The target is a serine hydrolase domain-containing protein from an uncultured Acetatifactor species.

Target sequence: MRDYRCSGSSPALAGRIQEKLEGIVREKKTAAACAAVCGPGGLLAAACAGTRGFEDSLARVDDLYNVGSVSKIYVTAAVMKLVQEGRVCLDEPVRRYLPRWKLADARCREITVRMLLNHSSGIPGTNLHDHLAPEEGEDLFTGRYRNTPAYWQTVKLRARPGSFSGYCNDGFDLAAEVVEAVTWEPYIRWLREQITGPAGLFSVGVGRRLAEGYVKVSCRGAEPGTEPEKGRLPVNGREKGKA

Starting nanobody binder, numbered sequentially along the chain: QVQLQESGGGLVQAGGSLRLSCAASGNVDEITDVGWYRQAPGKERELVASIINGELINYADSVKGRFTISRDNAKNTVYLQMNSLKPEDTAVYYCAARIQPPGGSSPDGEAFTTYWGQGTQVTVSS

The two are predicted to dock like this:
């Protein structure tokens, strides 16, 4: 019998971790919690507690967990692989790769790929507006990394490019778009083919549950305040690129 | 609408050369990027050369130094000069033209508009 709540070569450690995670969930700080401990010989312990945050399905150690800004390491790895291959230069302007990207502020021409990755672009933050209000006919998931020209026209640089470090999610979304421009492939597909697949990281991906659950057919068929049906998140969400 | 027509494929001996041409017609002013793909039997299509924004040229490692992509904007034509051809270069070669959306592209590529030619066969005999 397989225990999807605990895993690893040290069941006692996994059990103690799970008890801590159950406490965190019980205190209602989160719907689910997951933790893993690795050593030189591999996975020592993994444990989880709580639910997937919808329909009371239990969280599992092999679920895909949203890791937040930890995901930026994958964008960085993708860009740096293209740098290693001589296809991207960190000190070139972003507009060399994305010629139609612009701000009302002409200093956008000074923003380099490096400035996206080290948070020195001067771009102020995170666009929640366009990501919550997709254009007619757009799949919410496919618009996840895309900001509209209307959004970019609202952006006011908070500093001269290169002069100040201020954390910027939009900068990393733009860096992922540089990867797509250079490779002619969707970022997630190229990442899997060139980086995470060869490294054996088959649990890295984009889930469709959150965006799809808030927007479309499932919401029409569900009670108010009920999230759409969401089984276990797919390992590969939208793994294939479109032809 | 952009239409692409390839020409210049054929049979050539190893070590030989071919020049592929791709004529673009229609709404060609919107094209931001051009490239050449190839697909060998039983393999996935691969990008072998591209020009981004008319300036940034990239090649696959397997063709670097042997293939040259160029563009004649007055004729709306993209070329692929293929020298020192090897049997491994045998494939159907496709011209591609792409329109990058304002602000880049989406993760799955649906915001990119890519137009494809019908392909031209290149066969390199040993």
């Amino acid at each position: 019998m397989r225990d999807y709540r605990c895993s690893g070569s040290s069941p006692a450690l996994a059990g103690r971790i799970q008890e801590k995670l159950e406490g965190i969930v019980r205190e209602k700080k989160t719907a689910a919690a997951c933790a893993a401990v690795c050593g030189p010989g591999g996975l020592l312990a993994a444990a989880c507690a709580g639910t997937r945050g919808f329909e009371d399905s239990l969280a599992r150690v092999d679920d895909l967990y949203n890791v937040g800004s930890v995901s930026k390491i994958y964008v960085t790895a993708a860009v740096m692989k293209l740098v290693q291959e001589g296809r991207v230069c960190l000190d070139e302007p972003v507009r060399r790769y994305l010629p139609r990207w612009k701000l009302a502020d002409a200093r956008c021409r000074e923003i380099t790929v490096r400035m996206l990755l080290n948070h020195s672009s001067g771009i102020p933050g995170t666009n929640l507006h366009d990501h919550l209000a997709p254009e007619e006919g757009e799949d919410l998931f496919t618009g996840r990394y895309r900001n509209t020209p209307a959004y970019w026209q609202t952006v006011k640089l908070r500093a001269r490019p290169g002069s100040f470090s201020g954390y910027c999610n939009d900068g990393f979304d733009l860096a992922a778009e540089v990867v797509e421009a250079v490779t002619w492939e969707p970022y997630i597909r190229w990442l899997r083919e060139q980086i995470t697949g060869p490294a054996g990281l088959f649990s890295v991906g984009v889930g469709r549950r959150l965006a799809e659950g808030y927007v479309k057919v499932s919401c029409r068929g569900a009670e108010p305040g009920t999230e759409p049906e969401k089984g276990r998140l797919p390992v590969n969400g939208r793994e294939k690129g479109k032809a | 609408q952009v239409q692409l027509q390839e020409s210049g494929g054929g049979l050539v001996q190893a070590g030989g050369s071919l020049r592929l041409s791709c004529a673009a017609s229609g709404n060609v002013d919107e094209i931001t990027d051009v490239g050449w793909y190839r697909q060998a039997p039983g393999k996935e299509r691969e990008l072998v050369a591209s020009i981004i924004n008319g300036e940034l040229i990239n090649y696959a490692d397997s063709v670097k130094g042997r293939f040259t992509i160029s563009r004649d904007n007055a004729k709306n034509t993209v070329y692929l000069q293929m020298n020192s051809l090897k049997p491994e270069d045998t494939a159907v070669y496709y011209c591609a033209a792409r329109i990058q959306p304002p602000g880049g592209s989406s993760p799955d590529g649906e915001a990119f508009t890519t137009y494809w030619g019908q392909g031209t066969q290149v066969t390199v005999s040993s």

All structures and changes in binding here are computed predictions, not measurements.

## Mutant 1

Problem: If we swap in S50→D in CDR2, does the binder hold onto the target any differently?

Solution: Yes, its predicted hold is far weaker than that of the baseline (the best design so far), and no reliable complex emerges. The binder's S50 rests against target W184, where a charged carboxylate is probably costly to bury. The baseline stays.

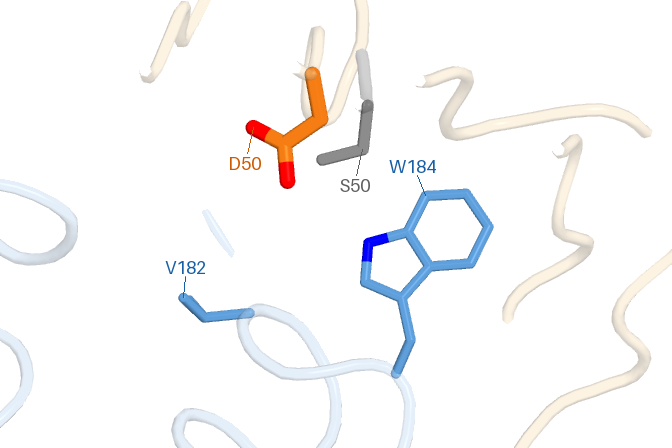
S50→D beside target V182 and W184, with the old side chain gray, the new one orange and target residues blue. These views use one predicted model apiece and draw its polar contacts as dashes; a bond that most other predictions lack is treated as absent in the text.

## Mutant 2

Problem: Is D33→V/L56→S/T114→D likely to be harmful to binding?

Solution: Yes, likely very harmful. In the baseline, D33 (CDR1) lies against target W184, T114 (CDR3) grazes it, and L56 (CDR2) leans on target Y97. Disturbing both aromatic contacts may be too much, but the mutant's placement is uncertain and no single mutation can be blamed. All three are dropped.

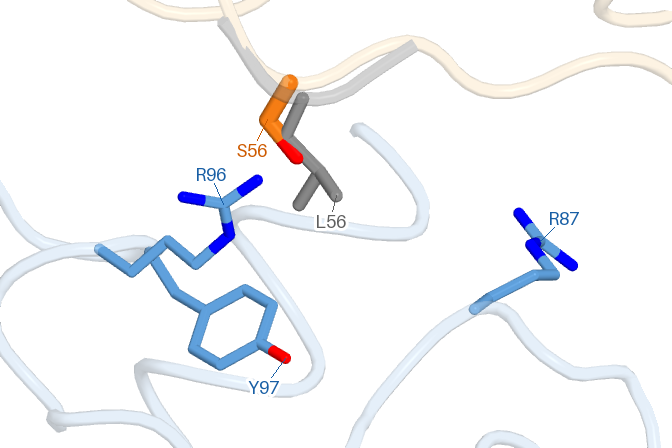
L56→S, overlaid on the baseline pose, near target R87, R96 and Y97.

## Mutant 3

Problem: How does R98→A in CDR3 fare against the target compared with the baseline?

Solution: It fares far worse in the prediction, with no dependable binding arrangement. The binder's R98 hydrogen-bonds to the backbone of target A181 and lies against A181 and W184. Alanine has neither the reach nor the side-chain donors for this, which suggests that R98 is an anchor. It stays.

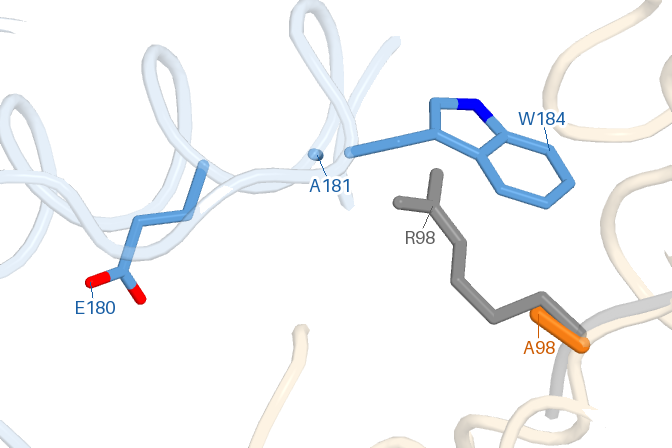
R98→A, overlaid on the baseline pose, near target E180, A181 and W184.

## Mutant 4

Problem: Good or bad for binding: S105→T in CDR3?

Solution: Neither, by prediction. Serine hydrogen-bonds to target E180, whereas threonine bonds to the backbone of target N147 and touches E177. Binder G103 and G104 gain backbone bonds to target R100, and binder F112 meets target L98, but binder P102 leaves target P149. These exchanges seem to cancel, and the baseline stays.

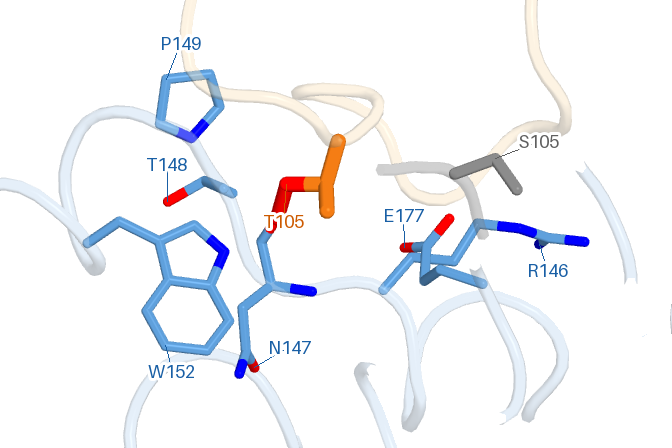
S105→T near target N147, P149 and E177, with the old binder overlaid on the new pose.

## Mutant 5

Problem: What happens to binding with E55→D in CDR2?

Solution: It likely goes up. Both acids form a salt bridge with target R96, but with aspartate, binder N53 also hydrogen-bonds to the R96 backbone, while binder P102 loses target P149. The shorter side chain may let CDR2 settle closer while keeping the charge pair. This becomes the baseline.

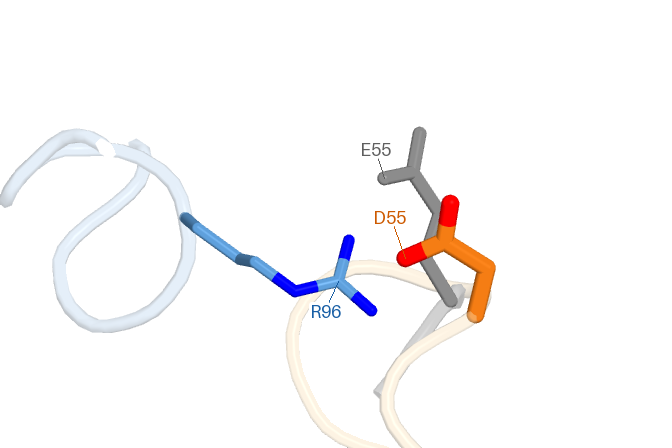
E55→D beside target R96.

## Mutant 6

Problem: Does L56→E in CDR2 make this a better binder?

Solution: No, it is predicted to be a far worse one, and it cannot be placed reliably on the target. Leucine sits against target R96 and Y97. Although an acid might seem to suit the arginine, this spot probably needs nonpolar packing. L56 stays.

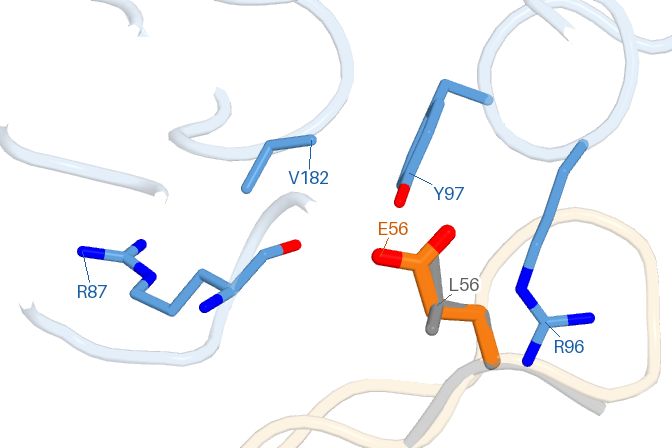
L56→E, overlaid on the baseline pose, near target R87, R96, Y97 and V182.

## Mutant 7

Problem: If we swap in S105→D, does the binder hold on any differently?

Solution: Yes, its predicted hold weakens. In this baseline the CDR3 serine touches target R146, while aspartate finds no lasting partner, perhaps because target E177 and E180 repel it. Binder T32 gains contact with target P99, and binder E44 no longer sits near the like-charged target E193, but these evidently do not compensate. The mutation is dropped.

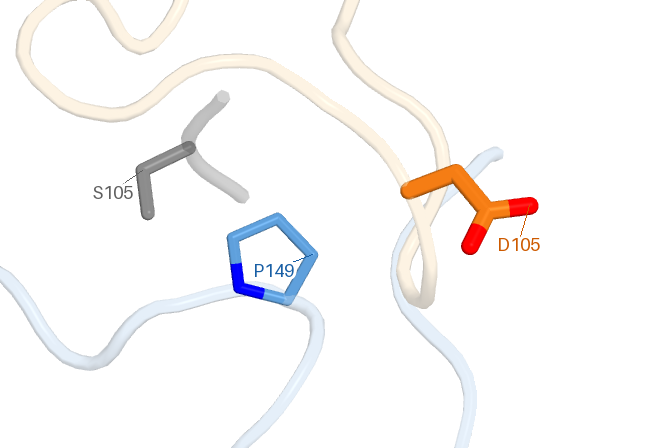
S105→D near target P149, with the old binder overlaid on the new pose.

## Mutant 8

Problem: Is V34→Y/G35→V/P102→D likely to be harmful to binding?

Solution: Yes, likely very harmful, and no convincing complex forms. V34 and G35 (CDR1) only brush target W184, while P102 (CDR3) rests on target R100. Added bulk could distort the nanobody, and losing proline could loosen CDR3, but the effects cannot be separated. The baseline stays.

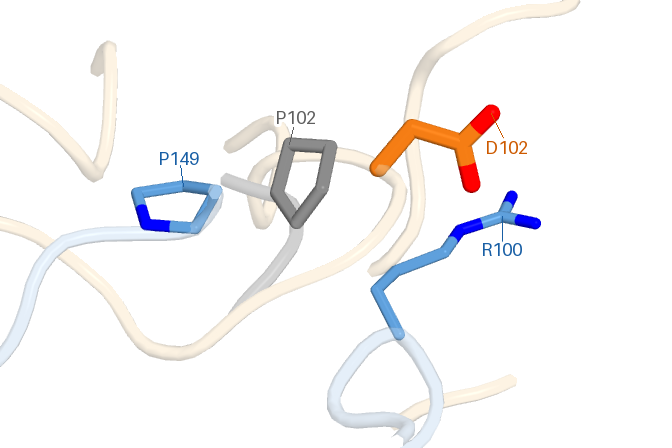
P102→D near target R100 and P149.

## Mutant 9

Problem: How does S105→R compare with the baseline?

Solution: It is predicted to fare better. Where serine touches target R146, arginine lies along target E177 and forms salt bridges with E177 and E180. Binder T32 also meets target P99, and binder P102 gains a backbone bond to target W101. With threonine neutral and aspartate harmful, positive charge seems to suit this acidic patch. This becomes the baseline.

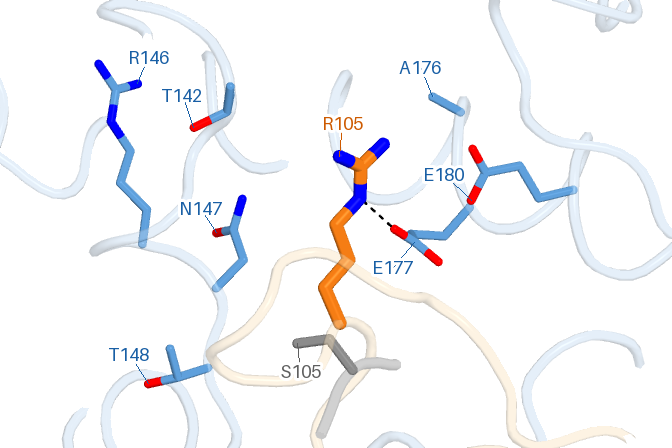
S105→R among target R146, N147, E177 and E180.

## Mutant 10

Problem: Good or bad for binding: T114→W in CDR3?

Solution: Neither, in the model. Threonine has no consistent target contact, while tryptophan reaches target W184 and A243. However, binder P102 loses its bond to target W101 and binder F112 leaves target A181, which may offset the added packing. The baseline stays.

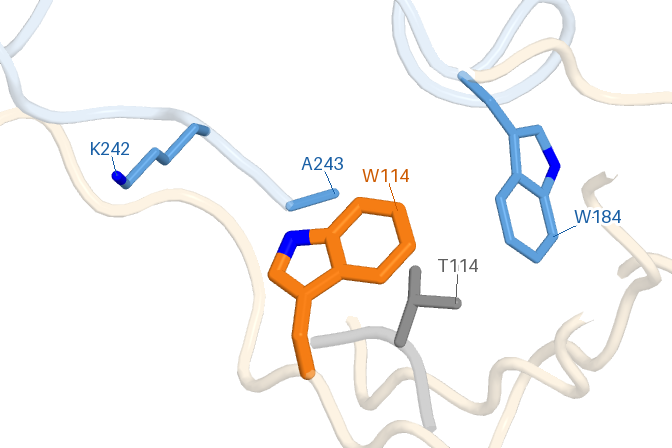
T114→W near target W184, K242 and A243.

## Mutant 11

Problem: What happens to binding with G103→L/G104→I/A111→H, all in CDR3?

Solution: It likely stays put. G103 bonds through its backbone to target W152, and G104 skims target N147 and W152; neither bulky replacement keeps a stable contact. Histidine turns alanine's faint touch on target E180 into a hydrogen bond, while binder P102 loses its bond to target W101. Gains and losses may balance, and none of the mutations is kept.

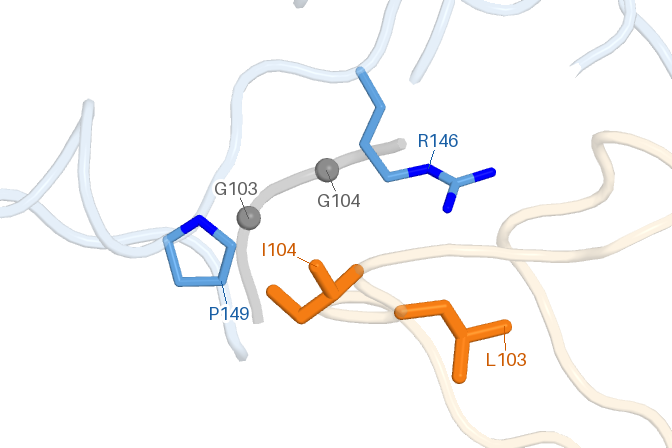
G103→L and G104→I near target R146 and P149, with the old binder overlaid on the new pose.

## Mutant 12

Problem: Does I52→L/P101→T/T114→W make this a better binder?

Solution: Yes, it is predicted to. In CDR2, I52 touches target V182, whereas leucine spans Y97, A181 and V182. In CDR3, residue 101 only grazes target R100 either way, and W114 adds contact with target W184. Binder G103 gains a backbone bond to target R100, while binder T32 and P102 lose target P99 and W101, respectively. Since T114→W alone is neutral, leucine's fuller nonpolar fit is a plausible cause, though it is never tested alone. All three enter the baseline.

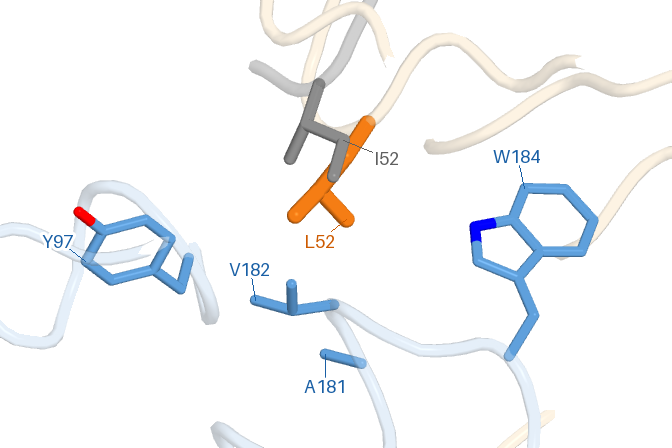
I52→L beside target Y97, A181, V182 and W184.

## Mutant 13

Problem: If we swap in L56→I/P107→E/A111→R, does the binder hold on any differently?

Solution: Not really; the predicted hold is much the same. Isoleucine keeps leucine's contacts with target R96 and Y97. In CDR3, P107 brushes target T148 and glutamate finds no regular partner, while R111, unlike alanine, forms salt bridges with target E177 and E180. The contacts do not explain why these bring no gain. The baseline stays.

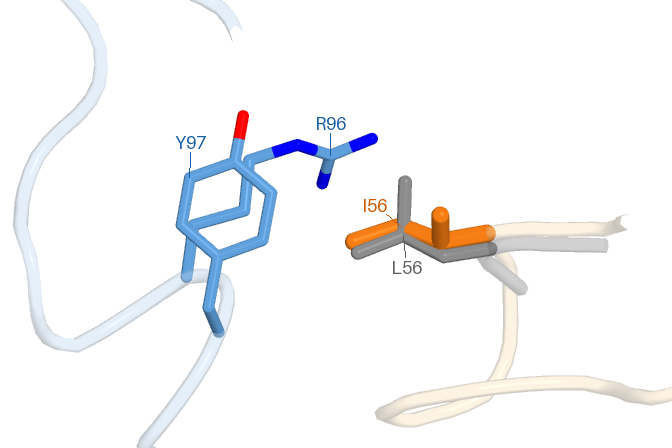
L56→I beside target R96 and Y97.

## Mutant 14

Problem: Is L56→I/S106→D/A111→R likely to be harmful to binding?

Solution: No, likely neutral. I56 again rests on target R96 and Y97, and R111 pairs with target E177. In CDR3, S106 just reaches target T148, whereas D106 forms a salt bridge with target R238, as does binder D108. Binder R45 also meets target L233. Exposed charge pairs compete with water, which may limit their value. The baseline stays.

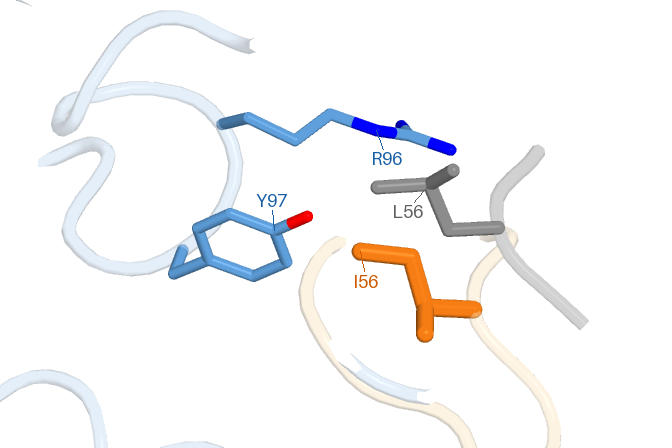
L56→I with target R96 and Y97.

## Mutant 15

Problem: How does S106→D alone fare compared with the baseline?

Solution: About equally, by prediction. Aspartate only skims target Y145 and T148, much as serine skims T148, and the bridge to target R238 does not recur. Binder R105 and P107 gain contacts with target Y145, and P107 with T148, but R105 loses its backbone bond to target N147. The loop seems to shift without benefit, so S106 stays.

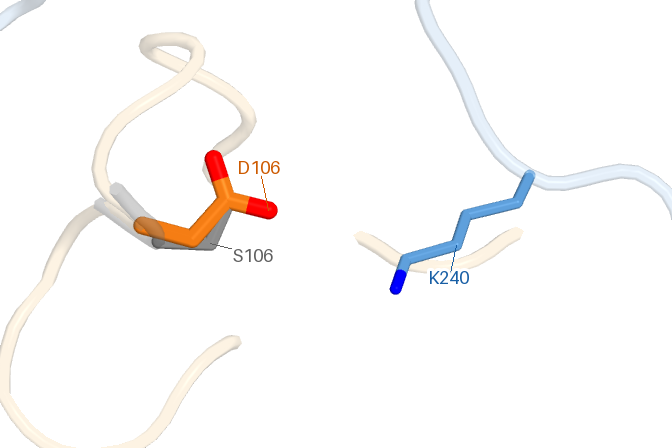
S106→D near target K240, with the old binder overlaid on the new pose.

## Mutant 16

Problem: Good or bad for binding: L56→I alone?

Solution: Neither, as modelled. Both side chains lie against target R96 and Y97. Given the large loss with glutamate, nonpolar character probably matters more here than the exact branching. L56 stays.

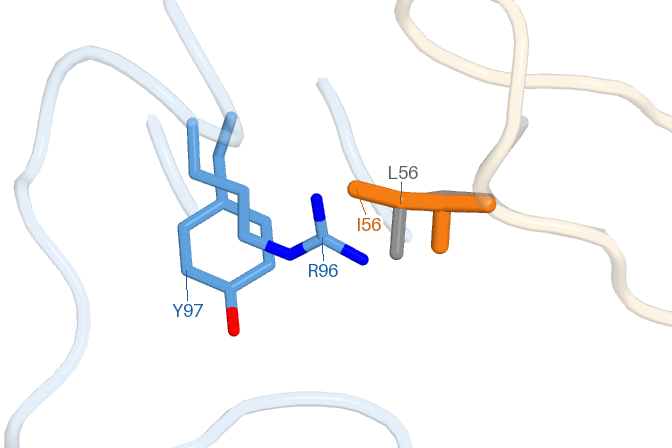
L56→I next to target R96 and Y97.

## Mutant 17

Problem: What happens to binding with A111→R alone?

Solution: It likely stays put. Alanine makes no lasting target contact, while arginine lies against target E177 and forms a salt bridge. Binder R105 already serves this acidic patch, so a second positive charge may be redundant. The baseline stays.

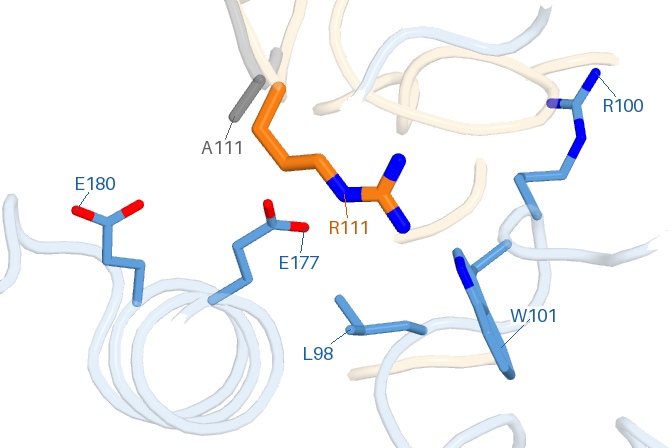
A111→R near target R100, E177 and E180.

## What the target wants

The best design is mutant 12, which carries I52→L/E55→D/P101→T/S105→R/T114→W. It is predicted to bind far better than the start, with a confidently modelled interface.

Final sequence: QVQLQESGGGLVQAGGSLRLSCAASGNVDEITDVGWYRQAPGKERELVASILNGDLINYADSVKGRFTISRDNAKNTVYLQMNSLKPEDTAVYYCAARIQTPGGRSPDGEAFTWYWGQGTQVTVSS

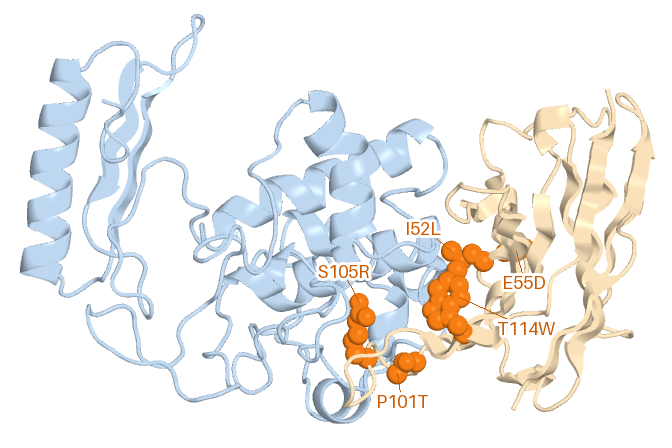
The final complex, with the target pale blue, the binder pale orange and the mutated side chains as orange spheres.

The predictions favor a binder that surrounds target W184, here with D33, Y37, L47, S50, R98 and W114. Position 50 appears to need a small uncharged residue, and position 98 a long hydrogen-bond donor that reaches the backbone of target A181. Beside target Y97, they favor branched nonpolar side chains: leucine at binder position 52, and leucine or isoleucine at 56.

Matched charges flank this core, with a short acid at binder position 55 for target R96 and arginine at 105 for target E177 and E180. Binder N53, Q100 and G103 add hydrogen bonds to the target backbone at R96, Y97 and R100.

The predictions argue against acids at binder positions 50, 56 and 105, and against trimming R98. Bulk at 34 and 35 is suspect, though tested only in combination. Extra charges at 106, 107 or 111 bring no predicted gain, even when they form new salt bridges.